Engineer: The target is a Trm112 family protein from the TACK group: MKRNMVEILACPMDKHHPLELFECGSDGDKVLEGALYCTECSRFYPIIDEIPVMLPDELRDKEEEMEFLKKNRESLPEKVTGSASPWHL

The starting minibinder is: NELRELKRIARELIRNIRSGEFERVLDRAERRLKRMYRRSRRHKRLIKHLLRLVRGFGPAGQGKASERALEIAREALEEAVEEIEEEMEAEANQ

Analyst: All structures and effects discussed here come from a prediction model rather than measurement, and real binding may differ.

Engineer: The first mutant has glutamine in place of the binder's Ala69, which grazes the target's Glu7 and Ile8 from helix 4. How does it fare?

Analyst: It scores far above the start and becomes the template. Gln69 hydrogen-bonds to the target's Glu7 backbone and rests against Ile8, while binder Gln62 gains a bond to the target's Lys15 backbone. The longer, polar side chain probably bridges a gap that alanine cannot.

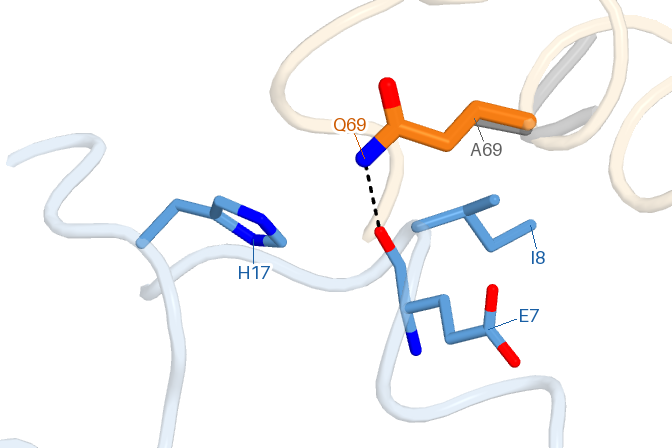
Glutamine (orange) in place of Ala69 (gray), with target Glu7, Ile8 and His17 in blue. These views use one predicted model apiece and draw its polar contacts as dashes; a bond that most other predictions lack is treated as absent in the text.

Engineer: What about alanine in place of Arg55 and glycine in place of Ala76? Arg55, on helix 3, touches target Pro12, Leu55 and Pro56 and hydrogen-bonds to the Met54 backbone. Ala76 meets target Met5.

Analyst: That is a large predicted loss. Ala55 hardly reaches the target, and Gly76 makes no lasting contact. Either truncation could be responsible, and glycine may also loosen helix 4.

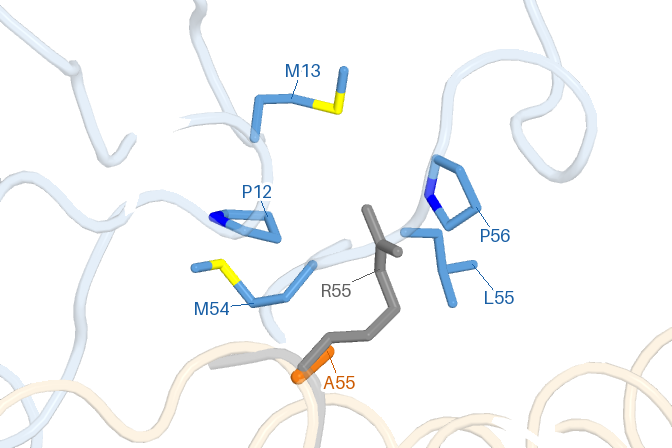
Alanine in place of Arg55, with target Pro12, Met54, Leu55 and Pro56.

Engineer: And tyrosine in place of Arg55, with methionine in place of Gly58, whose backbone bonds to that of target Ile8?

Analyst: The mutant scores far below the template. Tyr55 keeps arginine's packing partners but lacks its hydrogen bond, Met58 has no stable contact, and binder Leu51 and Pro59 lose their packing. The missing backbone bonds may matter, though the two mutations' effects cannot be separated.

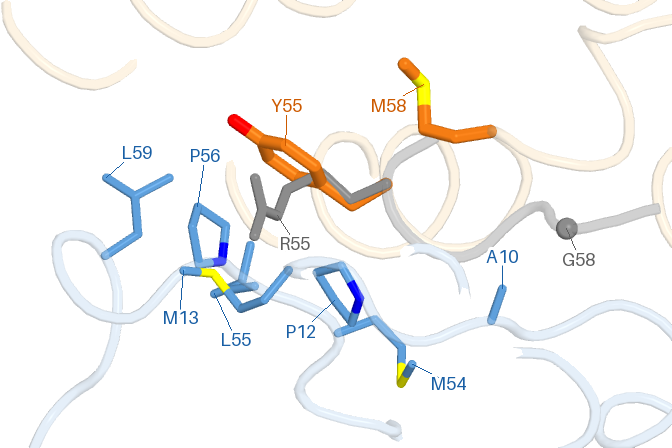
Tyrosine in place of Arg55 and methionine in place of Gly58, with target Ala10, Pro12, Met54 and Leu55.

Engineer: Binder Leu51 lies against target Leu55, and binder Phe57 against target Ile8. What happens with glutamine in place of Leu51 and aspartate in place of Phe57?

Analyst: They are predicted to diminish binding greatly. No reliable bound arrangement emerges, so the new contacts are unknown. Polar groups plausibly suit these hydrophobic partners poorly.

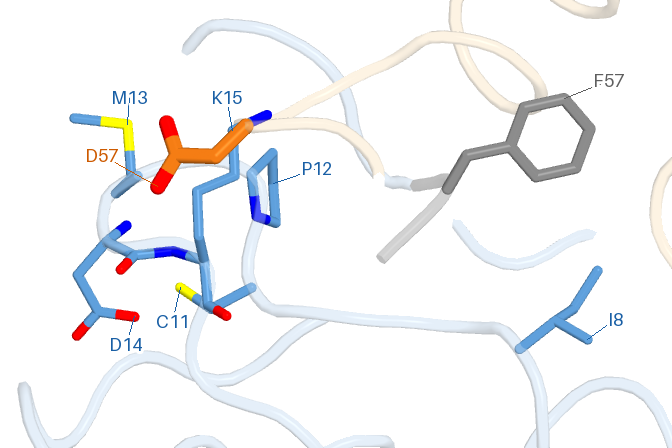
Aspartate in place of Phe57, overlaid on the template's pose, with target Ile8, Cys11 and Pro12.

Engineer: Next is phenylalanine in place of Gln62 and alanine in place of Gln69. These glutamines bond to the target backbone at Lys15 and Glu7, respectively.

Analyst: The predicted loss is large. Both bonds vanish, Phe62 finds no steady partner, and Ala69 only brushes target Ile8. Undoing the earlier mutation at 69 could account for much of this.

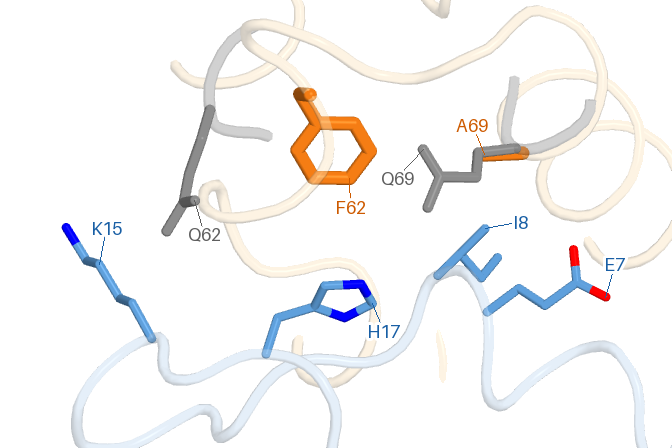
Alanine in place of Gln69 and phenylalanine in place of Gln62, with target Glu7, Ile8 and Lys15.

Engineer: How about methionine in place of His49 and valine in place of Arg52? Both old residues touch target Ile51 from helix 3, and Arg52 also reaches target Leu55.

Analyst: This pair is predicted to boost binding and joins the template. Val52 nestles among target Ile51, Pro52, Met54 and Leu55, while Met49 only skims Ile51. Binder Arg38 gains a salt bridge to target Glu58, and binder Arg45 a bond to target Asp49, though Gln62 loses its bond. A compact residue at 52 may fit this patch better, but neither mutation appears alone.

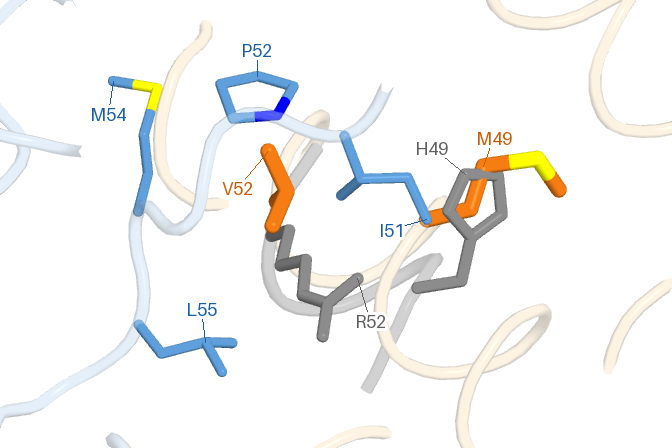
Valine in place of Arg52 and methionine in place of His49, with target Ile51, Pro52, Met54 and Leu55.

Engineer: Now take glutamate in place of Arg15, which has no regular target contact on helix 1, and glutamate in place of Arg55, still bonded to target Met54.

Analyst: It scores below the template. Glu15 stays out of contact, and Glu55 makes only glancing contacts. Position 55 is the likelier cause, since glutamate cannot donate a hydrogen bond to a backbone carbonyl.

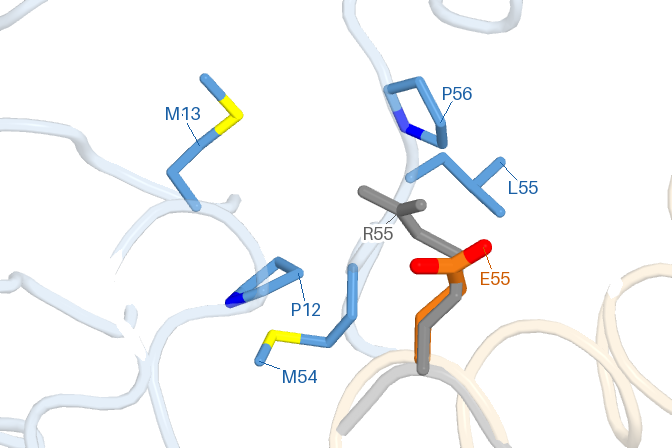
Glutamate in place of Arg55, with target Pro12, Met54 and Pro56.

Engineer: Binder Arg45 forms a salt bridge and a backbone hydrogen bond with target Asp49, and leans on Ile51. What does glutamate in place of Arg45 do?

Analyst: The prediction is essentially unchanged, so the template stays. Glu45 keeps just a faint touch on target Ile51, suggesting that the Asp49 links are dispensable.

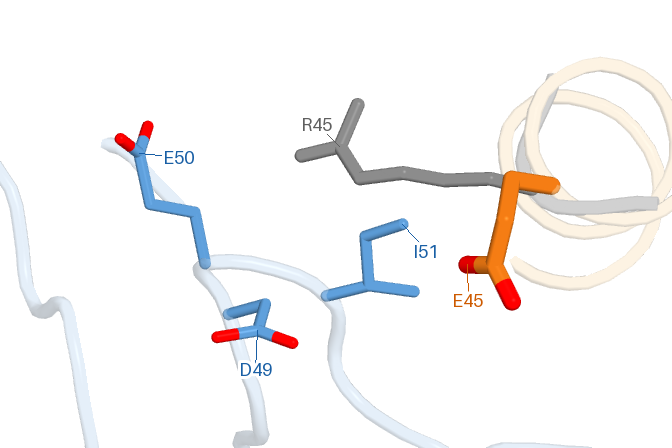
Glutamate in place of Arg45, with target Asp49, Glu50 and Ile51.

Engineer: And tryptophan in place of Tyr37, with leucine in place of Pro59? Tyr37, on helix 2, touches target Leu59, and Pro59 touches target Ile8 and His17.

Analyst: The mutant scores about level and is not kept. Both new side chains retain the old partners, apparently offering equivalent packing, although binder Gly58 loses its backbone bond.

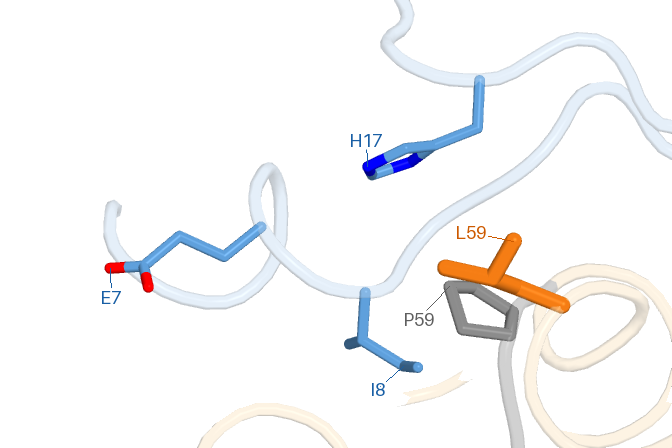
Leucine in place of Pro59, with target Glu7, Ile8 and His17.

Engineer: What of leucine in place of Ile72, which sits against the target's helical Asn4, Glu7 and Ile8?

Analyst: There is no real predicted change, and Ile72 stays. Leucine misses Asn4 but holds Glu7 and Ile8, so the exact branching seems unimportant.

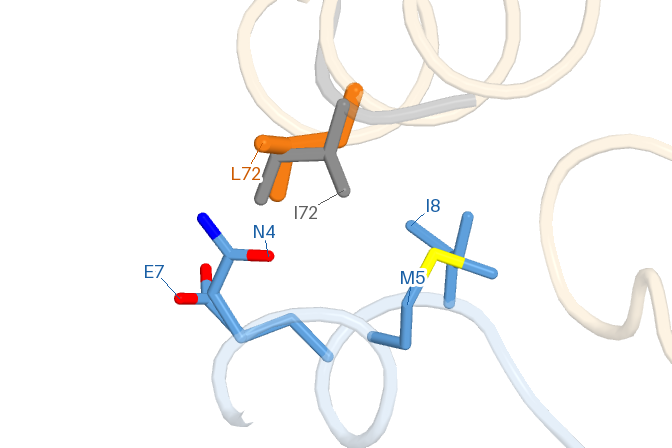
Leucine in place of Ile72, with target Asn4, Met5, Glu7 and Ile8.

Engineer: Consider alanine in place of Val52, in the patch around target Pro52, and leucine in place of Gln62, now only grazing target Lys15.

Analyst: It roughly ties with the template, which stands. Ala52 still touches target Pro52 and Met54, binder Met49 settles onto target Ile51, and Leu62 has no lasting partner. Valine's extra bulk appears unnecessary.

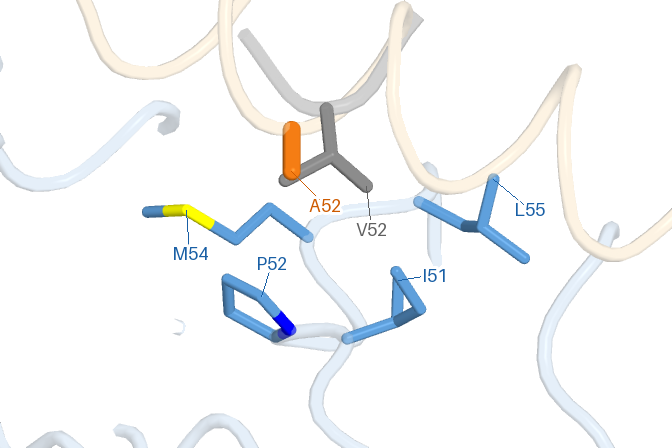
Alanine in place of Val52, with target Ile51, Pro52, Met54 and Leu55.

Engineer: What about valine in place of Gln69, which bonds to target Glu7 and touches Ile8?

Analyst: That is a predicted loss. Valine keeps the Ile8 contact, but its side chain cannot hydrogen-bond, which points to glutamine's amide as the useful feature.

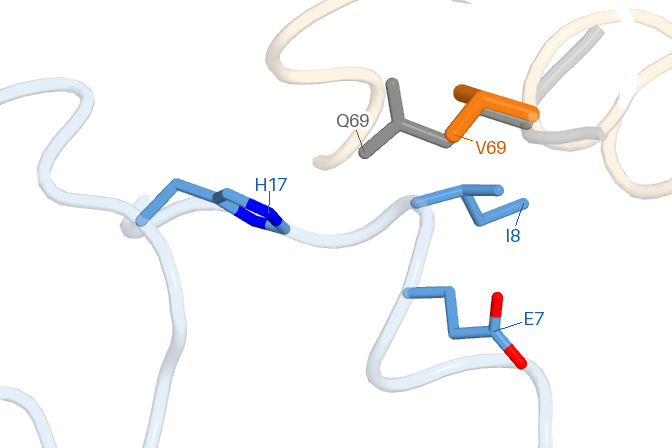
Valine in place of Gln69, with target Glu7, Ile8 and His17.

Engineer: Suppose we have tryptophan in place of Tyr37, beside target Leu59, and methionine in place of Arg55, the partner of target Met54.

Analyst: This is predicted to diminish binding. Trp37 keeps its contact. Met55 touches target Pro12 and Pro56 and bonds through its backbone to Lys15, but the Met54 bond is gone. Since Trp37 is tolerated in an earlier mutant, losing arginine is the likelier cause.

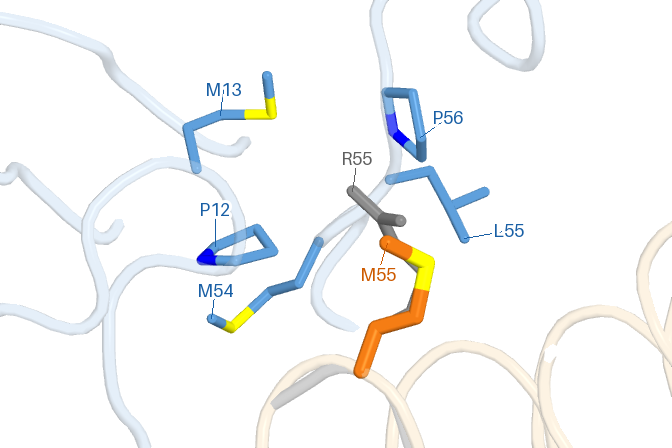
Methionine in place of Arg55, with target Pro12, Met54 and Pro56.

Engineer: And valine in place of Gly58, with tyrosine in place of Gln62? The glycine bonds to target Ile8, and the glutamine skims target Lys15.

Analyst: They score on a par with the template and are not carried forward. Val58 keeps the backbone bond and adds packing against target Ile8, Ala10 and His17, while Tyr62 lacks a steady contact. Lost packing on target Ile51 and Leu55 may offset the additions.

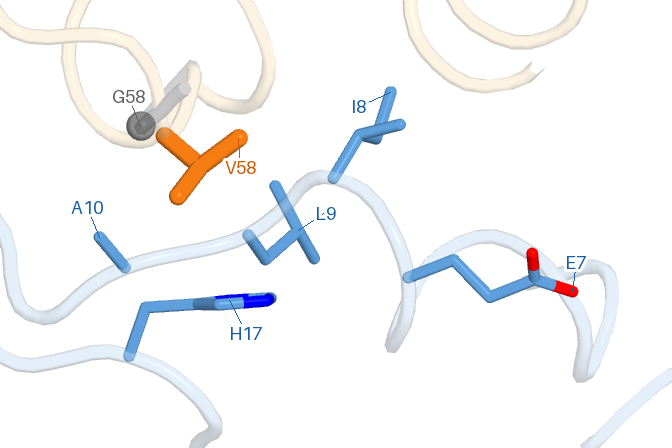
Valine in place of Gly58, with target Ile8, Ala10 and His17.

Engineer: How does histidine in place of Gln62 do alone, given that light touch on target Lys15?

Analyst: Predicted binding holds steady, and so does the template. His62 has no consistent partner, so this position probably contributes little here.

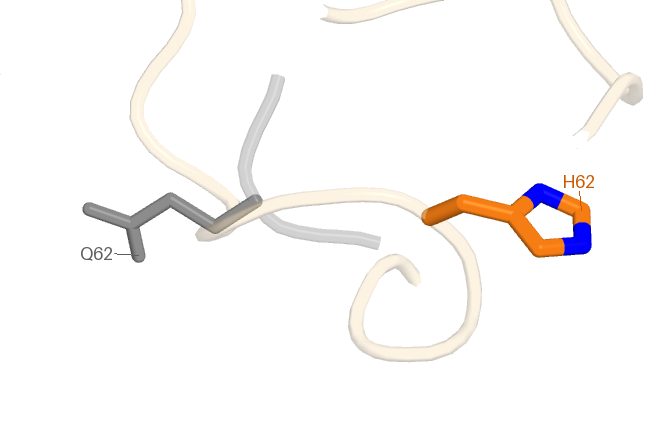
Histidine in place of Gln62, with the old binder overlaid on the new pose and no target residue near enough to draw.

Engineer: Next comes tryptophan in place of Val52, beside target Pro52 and Met54, and tyrosine in place of Gln69, bonded to target Glu7.

Analyst: The mutant scores below the template. Trp52 reaches further, to target Met1, Met5 and Leu9, but Tyr69 touches target Ile8 without the Glu7 bond, and binder Pro59 loses its packing. The missing bond could explain this, leaving tryptophan's own effect uncertain.

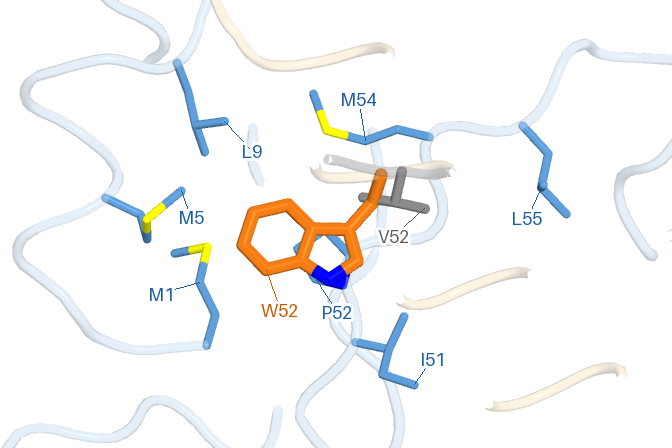
Tryptophan in place of Val52, with target Met1, Met5, Leu9, Pro52 and Met54.

Engineer: What about serine in place of Val52, in that same patch, with leucine in place of Pro59, against target Ile8 and His17?

Analyst: It brings a predicted gain and becomes the template. Ser52 hydrogen-bonds to the target backbone at Pro52 and Met54. Leu59 keeps proline's partners, while binder Gly58 loses its bond. Because Leu59 appears earlier in a neutral pair, the likelier contributor is serine, whose hydroxyl can satisfy backbone groups within a hydrophobic patch.

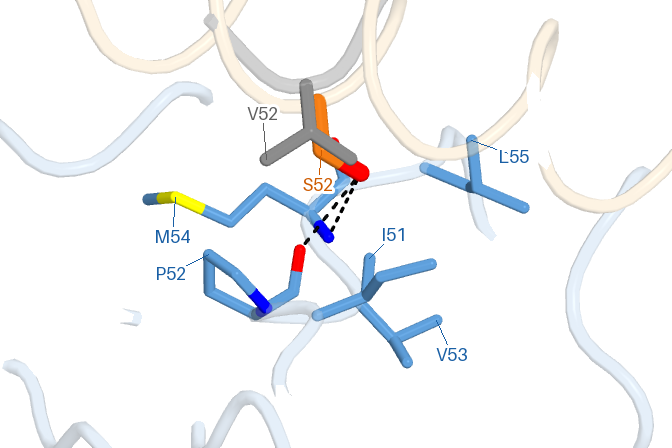
Serine in place of Val52, with target Pro52, Val53 and Met54.

Engineer: On helix 2, Lys34 touches target Pro56 and Leu59, while Arg38 pairs with target Glu58 and touches Leu59. What follows from arginine in place of Lys34 and glutamate in place of Arg38?

Analyst: Neither gain nor loss is predicted, so the template remains. The packing persists and Arg34 takes over the Glu58 salt bridge, which probably compensates.

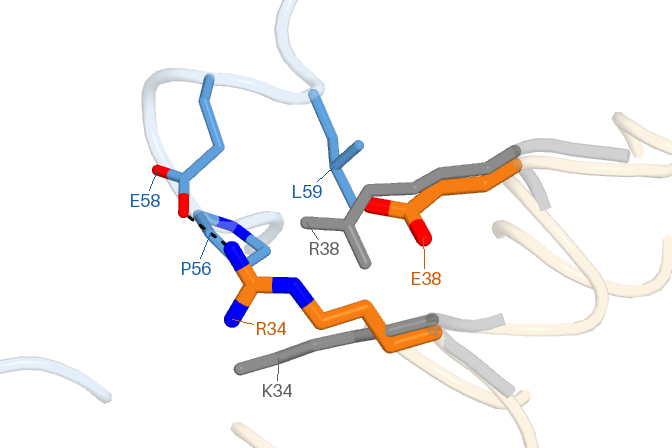
Arginine in place of Lys34 and glutamate in place of Arg38, with target Pro56, Glu58 and Leu59.

Engineer: And methionine in place of Gly56, whose backbone bonds to that of target Ala10?

Analyst: It scores below the template. The bond survives and Met56 adds packing against target Leu9, Pro52 and Met54, so the contacts do not explain the loss. Crowding is one possibility.

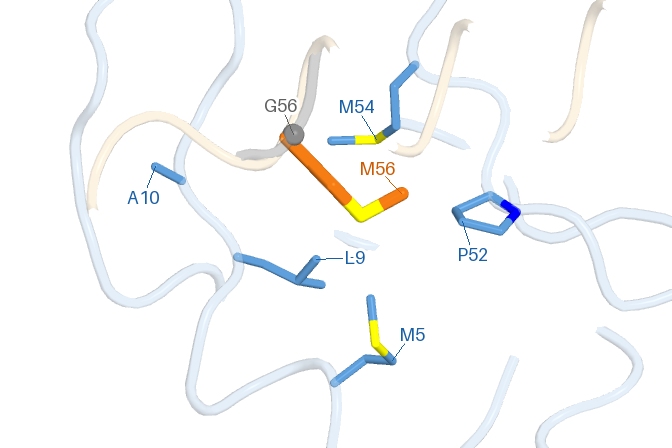
Methionine in place of Gly56, with target Leu9, Ala10, Pro52 and Met54.

Engineer: Which design ranks highest overall?

Analyst: The template carrying Met49, Ser52, Leu59 and Gln69, which scores far above the start and has a confidently predicted interface: NELRELKRIARELIRNIRSGEFERVLDRAERRLKRMYRRSRRHKRLIKMLLSLVRGFGLAGQGKASERQLEIAREALEEAVEEIEEEMEAEANQ

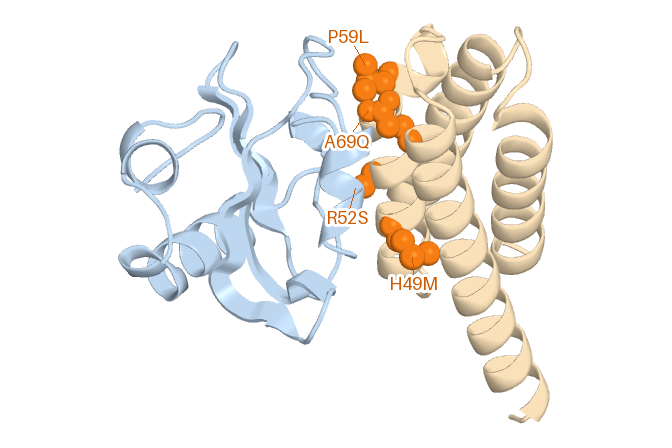
The final complex, with the target pale blue, the binder pale orange and side chains that differ from the start as orange spheres.

Engineer: What does this target want from a binder?

Analyst: The predictions favor hydrogen bonds to the target's backbone: glutamine at binder position 69 for Glu7, arginine at 55 for Met54, and probably serine at 52 for Pro52 and Met54. Around these, they favor keeping glycine at 56 and hydrophobic cover for target Leu55 and Ile8, as binder Leu51 and Phe57 provide. Binder positions 37, 45, 59, 62 and 72 allow some variation, and the charge facing target Glu58 can come from 34 or 38.

They disfavor replacing binder Arg55 or Gln69, making 51 and 57 polar together, and adding bulk at 56, even where it creates more contact.